# Side-chain replacements in a nanobody against a Pelotomaculum helix-turn-helix protein

## The starting design

The starting design is a 122-residue nanobody (VHH) modelled against a helix-turn-helix domain protein from Pelotomaculum. All structures and binding changes described here are computed, and none has been checked by experiment.

Target sequence: MKLFTIDDVSELISRIQADEAISLKLYTVGEVAKILKLNRITVYNYIKMKKLKATKIGRAYRIIETDLLDFVQEDIQKAANKKAYN

Starting nanobody: QVQLQESGGGSVQAGGSLTLSCAASGYTDGNWYMGWFRQAPGKENEGVAAIFIFLSRTTYADSVKGRFTISRDNAKDTVYLRMNSLKPEDTAIYYCASIVYDFYSGDVEAYWGQGTQVTVSS

The two are predicted to dock like this:
């Protein structure tokens, strides 16, 4: 019996933004790289490609926590869709 | 591969409390989300609660908000579901689930445990 799928988990996950109190936590590129286990160059590339929303404050990027969650959820959902199609 | 082991289920009277545990083992570095689902006889499975591991952000089904709390112990790769003010309609098999994802390869997998029974009697 198939109890649940990646889509079932993804649907529940997508509500994290809607259910949380508004958060204005800001992260640096370095902090995002640590959280996502990516190198800094990869994170900068995601920002430049407009896949990860970021705002410059002075000379540095800052990433809002909700935008970071959206990025991760979107990327996982795309991977799940690709896996299901194949 | 990730293995998930639920524990803490049992029988309790309405108004009571239980805490479920889900211990993750194996390749846990790629666990981005963990959550709890439940299935009662004759019903579709229902997402109960989930946590985004690295930011400790959570969500709940409307039916359990204010009564259930999901939490995480980083040191033990363990997620908990504290269930208070239990009702007979909470009776179900509760399953822990996780999403494992690798940004570089694009690989995504979902894992779930064997389930633990929660029975709430009037």
């Amino acid at each position: 019996m198939k109890l649940f799928t990646i889509d079932d988990v993804s649907e529940l996950i997508s509500r994290i933004q809607a259910d949380e109190a508004i958060s204005l936590k800001l992260y640096t590129v370095g902090e995002v790289a640590k959280i996502l286990k990516l190198n800094r160059i990869t994170v900068y590339n995601y920002i430049k490609m407009k896949k990860l929303k970021a705002t410059k404050i002075g000379r540095a990027y800052r990433i809002i926590e909700t935008d970071l969650l959206d990025f991760v959820q979107e990327d996982i959902q795309k991977a799940a869709n690709k896996k299901a199609y194949n | 591969q990730v293995q998930l082991q639920e524990s803490g289920g049992g029988s309790v009277q309405a108004g009571g409390s239980l805490t479920l545990s889900c211990a993750a083992s194996g390749y846990t570095d790629g666990n981005w989300y963990m959550g709890w689902f439940r299935q009662a006889p004759g019903k579709e499975n229902e997402g109960v609660a989930a946590i985004f591991i690295f930011l400790s952000r959570t969500t709940y089904a409307d039916s359990v908000k204010g009564r259930f709390t999901i939490s995480r112990d980083n040191a033990k790769d363990t997620v908990y579901l504290r269930m208070n003010s239990l009702k007979p309609e909470d009776t179900a098999i509760y399953y822990c689930a996780s999403i494992v994802y690798d940004f570089y390869s694009g690989d995504v997998e979902a894992y779930w445990g064997q389930g633990t029974q929660v029975t709430v009697s009037s």

Numbering runs sequentially along each chain and follows no antibody scheme. The nanobody covers a largely helical, hydrophobic surface. Its framework meets target Leu3, Phe4, Val9 and Leu12, while its three CDR loops reach target residues including Ile16, Leu36, Val72 and Ile76. Binder Arg57, Lys65 and Glu109 add salt bridges. This design is the first lead, and every replacement is made in the binder.

## CDR1 and the base of CDR3

If A97V is introduced, the predicted verdict for binding is essentially no change. At the base of CDR3, alanine touches target Phe4, whereas valine touches target Val9. One nonpolar contact appears to substitute for another, and the starting design remains the current lead.

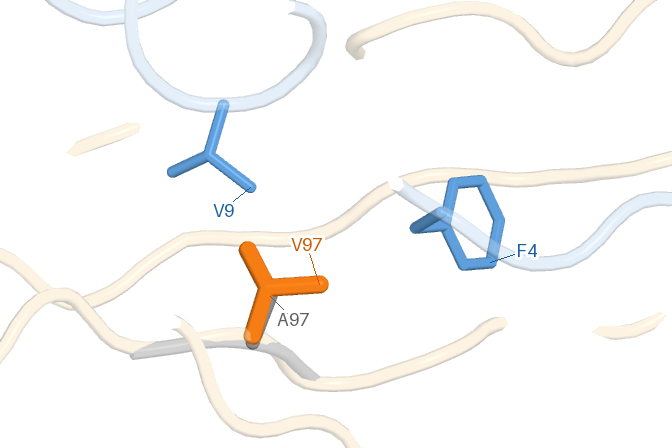
A97V beside target Phe4 and Val9, with the old side chain in gray, the new one in orange and target residues in blue. These views use one predicted model apiece and draw its polar contacts as dashes; the text counts only contacts that most of the models share.

The G30N+W32F+A97V variant is predicted to bind better and becomes the current lead. In CDR1, Asn30 grazes target Lys37, and Phe32 keeps the tryptophan's contact with target Leu36 while exchanging Ile76 for Val72. Binder Val97 now reaches both target Phe4 and Val9, and binder Phe54 and Tyr104 also gain contacts. The overall fit may be closer, but no single replacement can be credited.

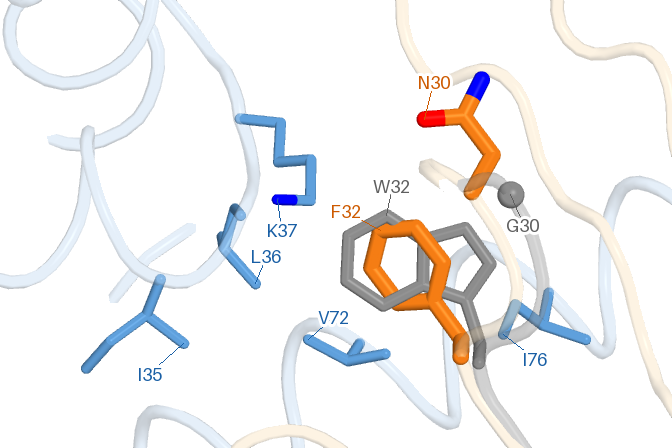
W32F and G30N near target Ile35, Leu36, Lys37, Val72 and Ile76.

Predicted affinity after A110W is about unchanged. The CDR3 alanine touches only target Ile6, while tryptophan adds target Lys2, Thr5, Val9 and Lys83 and a hydrogen bond to the Phe4 backbone. Binder Phe37, Val97 and Ile99 lose some packing, which may offset the gain. The variant is set aside.

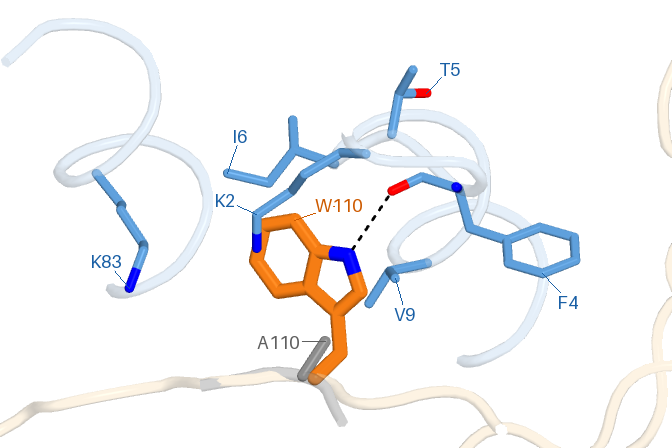
A110W among target Lys2, Phe4, Thr5, Ile6, Val9 and Lys83.

## The body of CDR3

D29N+R57K+F103L, compared with the current lead, is predicted to reduce affinity sharply. In the lead, binder Asp29 brushes target Lys37, binder Arg57 forms salt bridges with target Glu20 and Glu65, and binder Phe103 nestles among target Leu36, Leu38, Phe71 and Val72. The variant cannot be placed reliably on the target, so the cause of the loss is unresolved, and it is dropped.

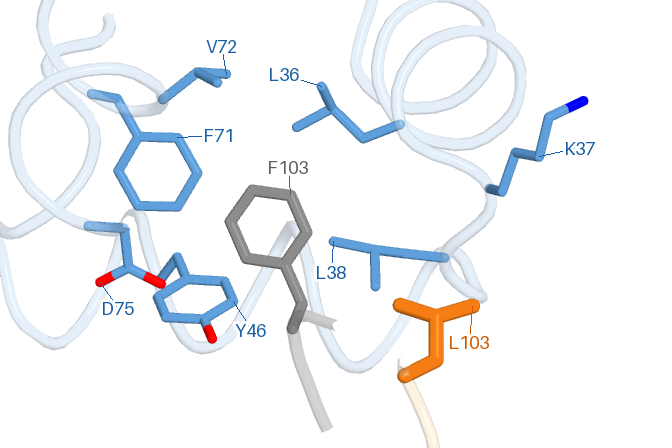
F103L laid onto the earlier design's pose, near target Leu36, Leu38, Tyr46, Phe71 and Val72.

The Y104R variant's modelled grip is looser than before, and the lead stands. The CDR3 tyrosine lies against target Leu38 and Thr42 and hydrogen-bonds to both the backbone and side chain of target Asn39. Arginine only skims target Lys37 and Leu38, suggesting that a flexible, charged chain cannot reproduce the ring's fit.

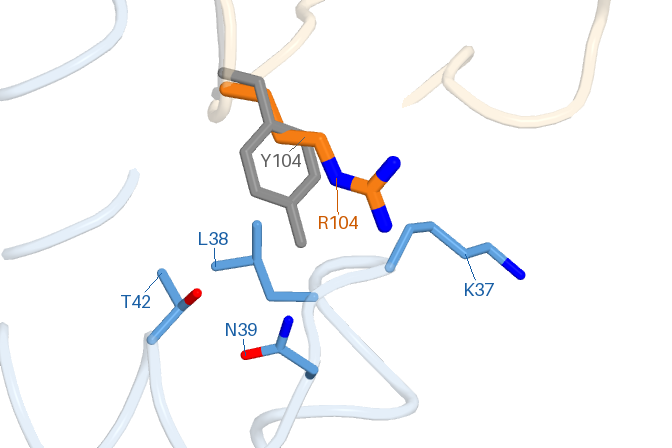
Y104R beside target Lys37, Leu38, Asn39 and Thr42.

If I99P is introduced, the predicted verdict is severe impairment. The CDR3 isoleucine spans target Val9, Ile13 and Ile76, while the proline variant yields no dependable binding geometry. Proline has less reach, lacks an amide hydrogen and constrains the backbone, any of which could disturb this site. Ile99 is retained.

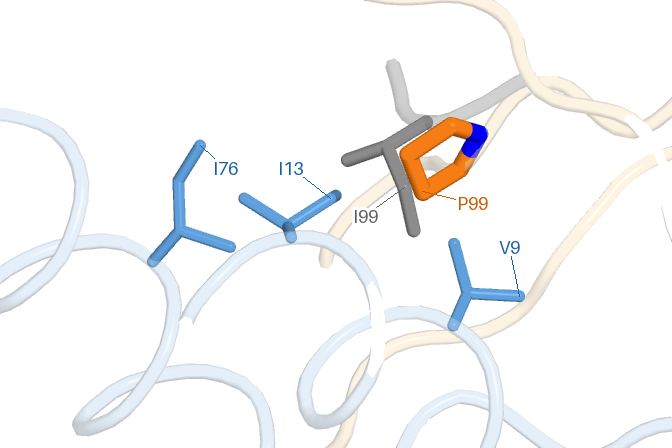
I99P laid onto the earlier design's pose, with target Val9, Ile13 and Ile76.

## CDR2 and CDR1

The F54P variant is computed to bind better than the current lead and replaces it. Both phenylalanine and proline rest against target Ile35, so the contacts do not explain the gain. One possibility is that proline steadies CDR2 in a suitable shape while preserving the nonpolar contact.

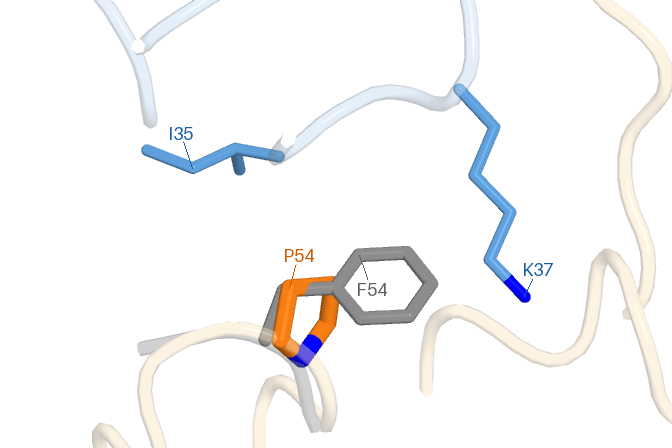
F54P beside target Ile35 and Lys37.

Predicted affinity after F32G is greatly reduced, so Phe32 stays. Its ring sits against target Leu36, whereas glycine makes only glancing contact with target Ile76. Binder Asn31 picks up contacts with target Leu36, but these apparently cannot compensate for the missing ring or a more flexible CDR1.

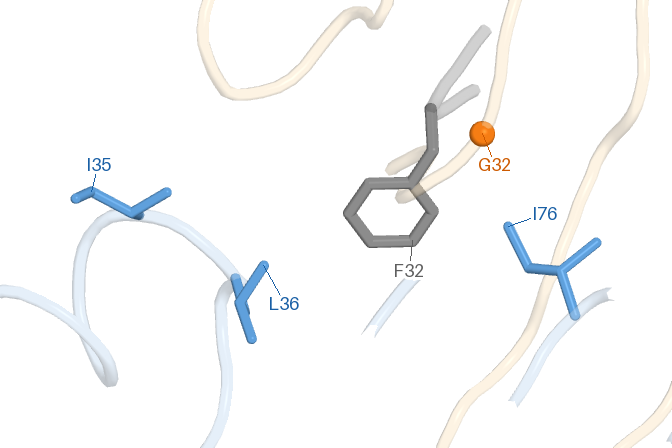
F32G near target Ile35, Leu36 and Ile76.

T58W, compared with the current lead, is predicted to roughly preserve affinity and is not adopted. The CDR2 threonine hydrogen-bonds to target Glu20 through its own backbone, and tryptophan merely grazes target Ile16, Asp19 and Glu20. Binder Arg57 gains a salt bridge to that glutamate, while binder Tyr95 loses target Leu3. The added bulk seems to find little to hold.

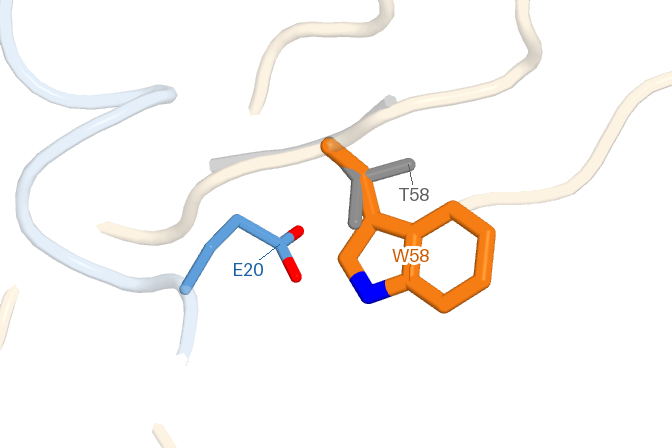
T58W beside target Glu20.

## The C-terminal half of CDR3

With A110W made in the lead that now carries Pro54, the modelled grip is tighter than before, and this variant becomes the current lead. Tryptophan keeps alanine's contact with target Ile6, adds Thr5 and hydrogen-bonds to the target Phe4 backbone. Binder Ile99 gains target Ile13, although binder Val108 loses target Ile6. The packing losses seen with the earlier A110W variant do not recur, which may explain the different outcome.

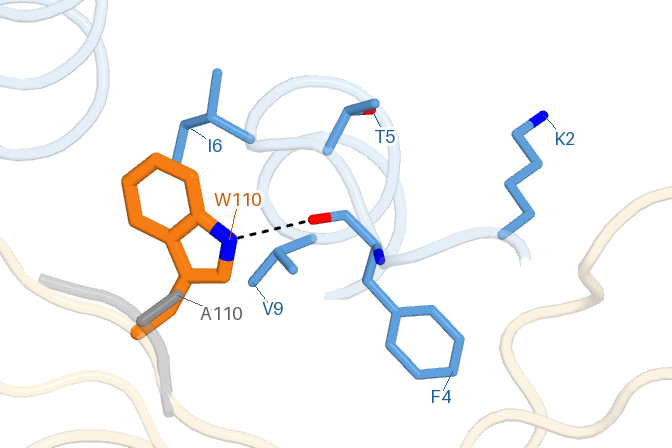
A110W among target Lys2, Phe4, Thr5, Ile6 and Val9.

If Y104A is introduced, the predicted verdict is impairment, and tyrosine is kept. Alanine scarcely reaches target Leu38 and gives up the contact with target Thr42 and the hydrogen bonds to Asn39. Together with Y104R, this suggests that the site favors tyrosine's combination of packing and hydrogen bonding.

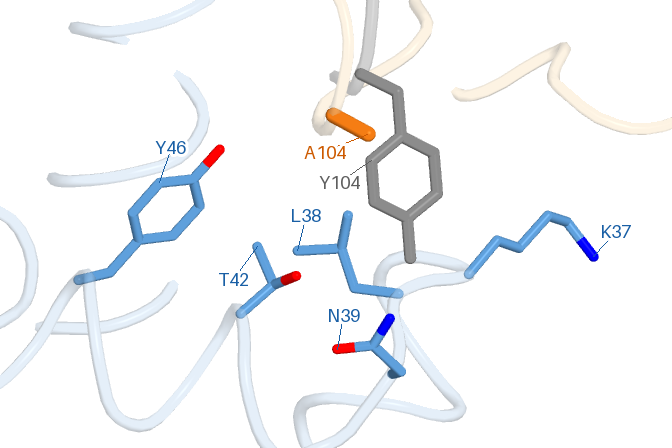
Y104A near target Leu38, Asn39, Thr42 and Tyr46.

## Loop contacts along the target helices

The L55G variant is computed to bind far worse and is discarded. The CDR2 leucine fits against target Tyr27, Ile35 and Glu65, while glycine retains only faint contact with Tyr27 and Glu65. Binder Arg57 also loses its salt bridge to target Glu65, and binder Tyr104 loses contacts, so the leucine may help seat the wider interface.

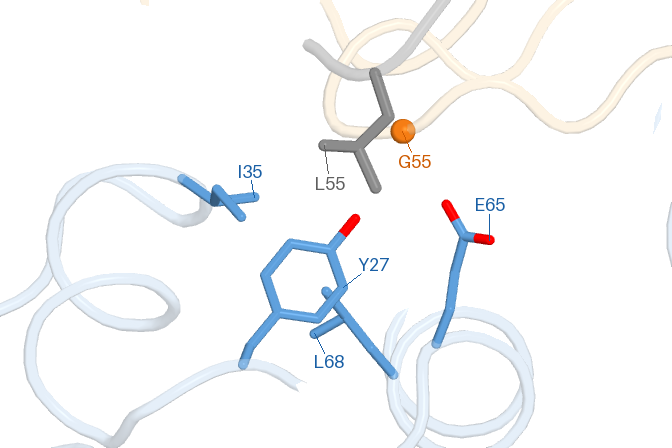
L55G among target Tyr27, Ile35, Glu65 and Leu68.

Predicted affinity after Y33R+I51D+G106E is greatly reduced, leaving the lead unchanged. Binder Tyr33 bridges target Ile13, Ile16, Val72 and Ile76. Arginine keeps only Ile16 of these and hydrogen-bonds to the target Leu12 backbone, and the nanobody shifts on the target. Binder positions 51 and 106 make little or no contact before or after. A charge in this hydrophobic patch is a plausible cause, though Asp51 could also disturb the nanobody's fold.

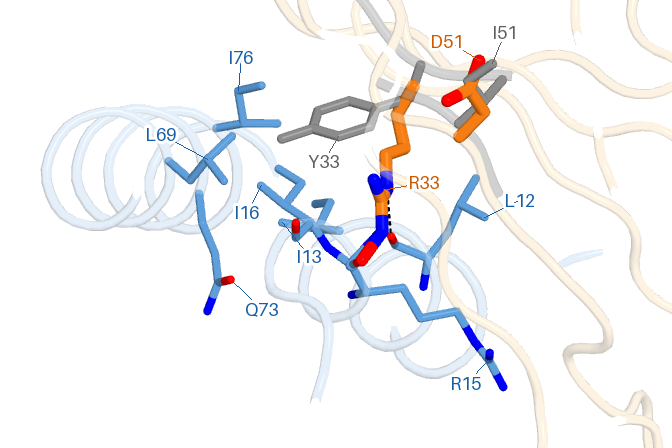
Y33R and I51D with target Leu12, Ile13, Ile16 and Ile76.

P54E, compared with the current lead, is predicted to reduce affinity, so Pro54 stays. Glutamate maintains the contact with target Ile35 and adds a salt bridge to target Lys37. The contacts again fail to explain the outcome, which is consistent with proline acting through loop shape.

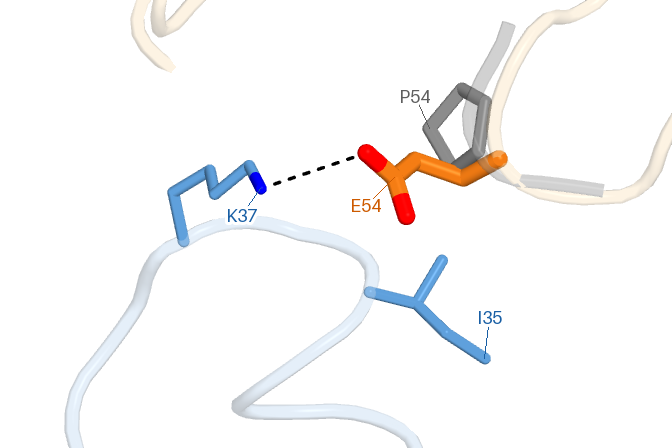
P54E beside target Ile35 and Lys37.

The V97K variant's modelled grip is looser than before, and valine is retained. Lysine still touches target Phe4 and adds a salt bridge to target Asp8 and a hydrogen bond to the Leu3 backbone. However, both this position and binder Phe37 lose target Val9, and binder Asn45 and Tyr95 lose target Phe4. The new polar contacts appear not to repay the lost packing.

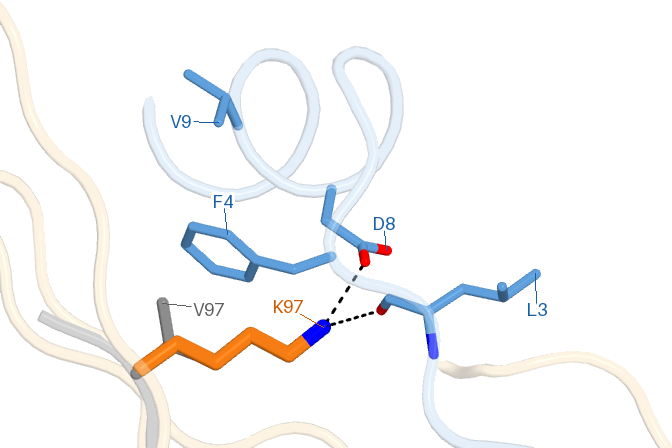
V97K among target Leu3, Phe4, Asp8 and Val9.

If T59M+I99M+F103V is introduced, the predicted verdict is severe impairment, and the lead stands. In the lead, binder Thr59 contacts target Arg15 and Ile16 and hydrogen-bonds to the Arg15 backbone, while binder Ile99 and Phe103 occupy hydrophobic patches around target Val9 and Phe71, respectively. The replacements remove a hydroxyl, a branched chain and an aromatic ring. No reliable complex emerges, and their effects cannot be separated.

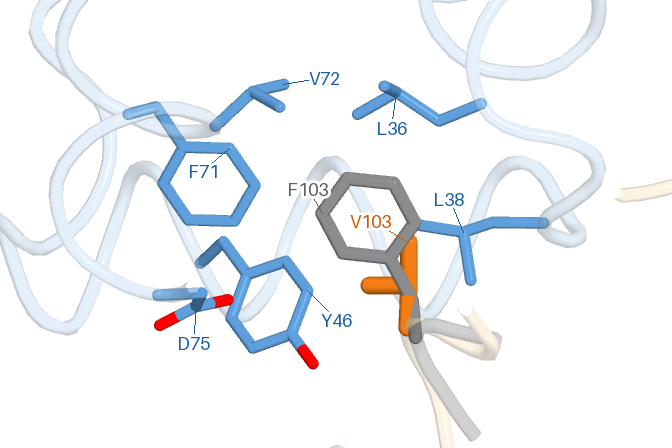
F103V with target Leu36, Leu38, Tyr46, Phe71, Val72 and Asp75.

## The resulting interface

The best design carries G30N+W32F+F54P+A97V+A110W. It is predicted to bind far better than the starting design, and its interface is modelled with confidence.

Final nanobody: QVQLQESGGGSVQAGGSLTLSCAASGYTDNNFYMGWFRQAPGKENEGVAAIFIPLSRTTYADSVKGRFTISRDNAKDTVYLRMNSLKPEDTAIYYCVSIVYDFYSGDVEWYWGQGTQVTVSS

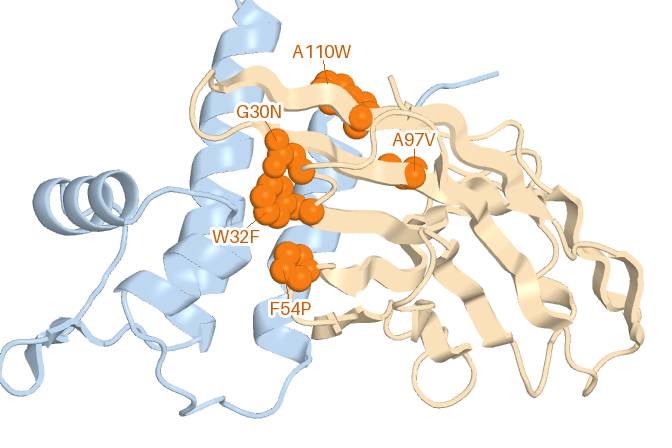
The whole final complex, with the target in pale blue, the binder in pale orange and side chains that differ from the start as orange spheres.

The predictions favor a binder that covers this target's hydrophobic surface with well-fitted nonpolar side chains. In the binder, single replacements support an aromatic ring at 32, branched aliphatic chains at 55 and 99, and a hydrogen-bonding tyrosine at 104. They also favor proline at 54, a small nonpolar residue at 97 and, depending on the surrounding sequence, tryptophan at 110. Binder Tyr33 and Phe103 appear central, with polar support from Arg57 and Thr59, although these positions are varied only in combinations.

The predictions argue against trimming packing residues to glycine or alanine, placing proline at 99, and introducing charge at 54, 97 or 104, even where a new salt bridge forms.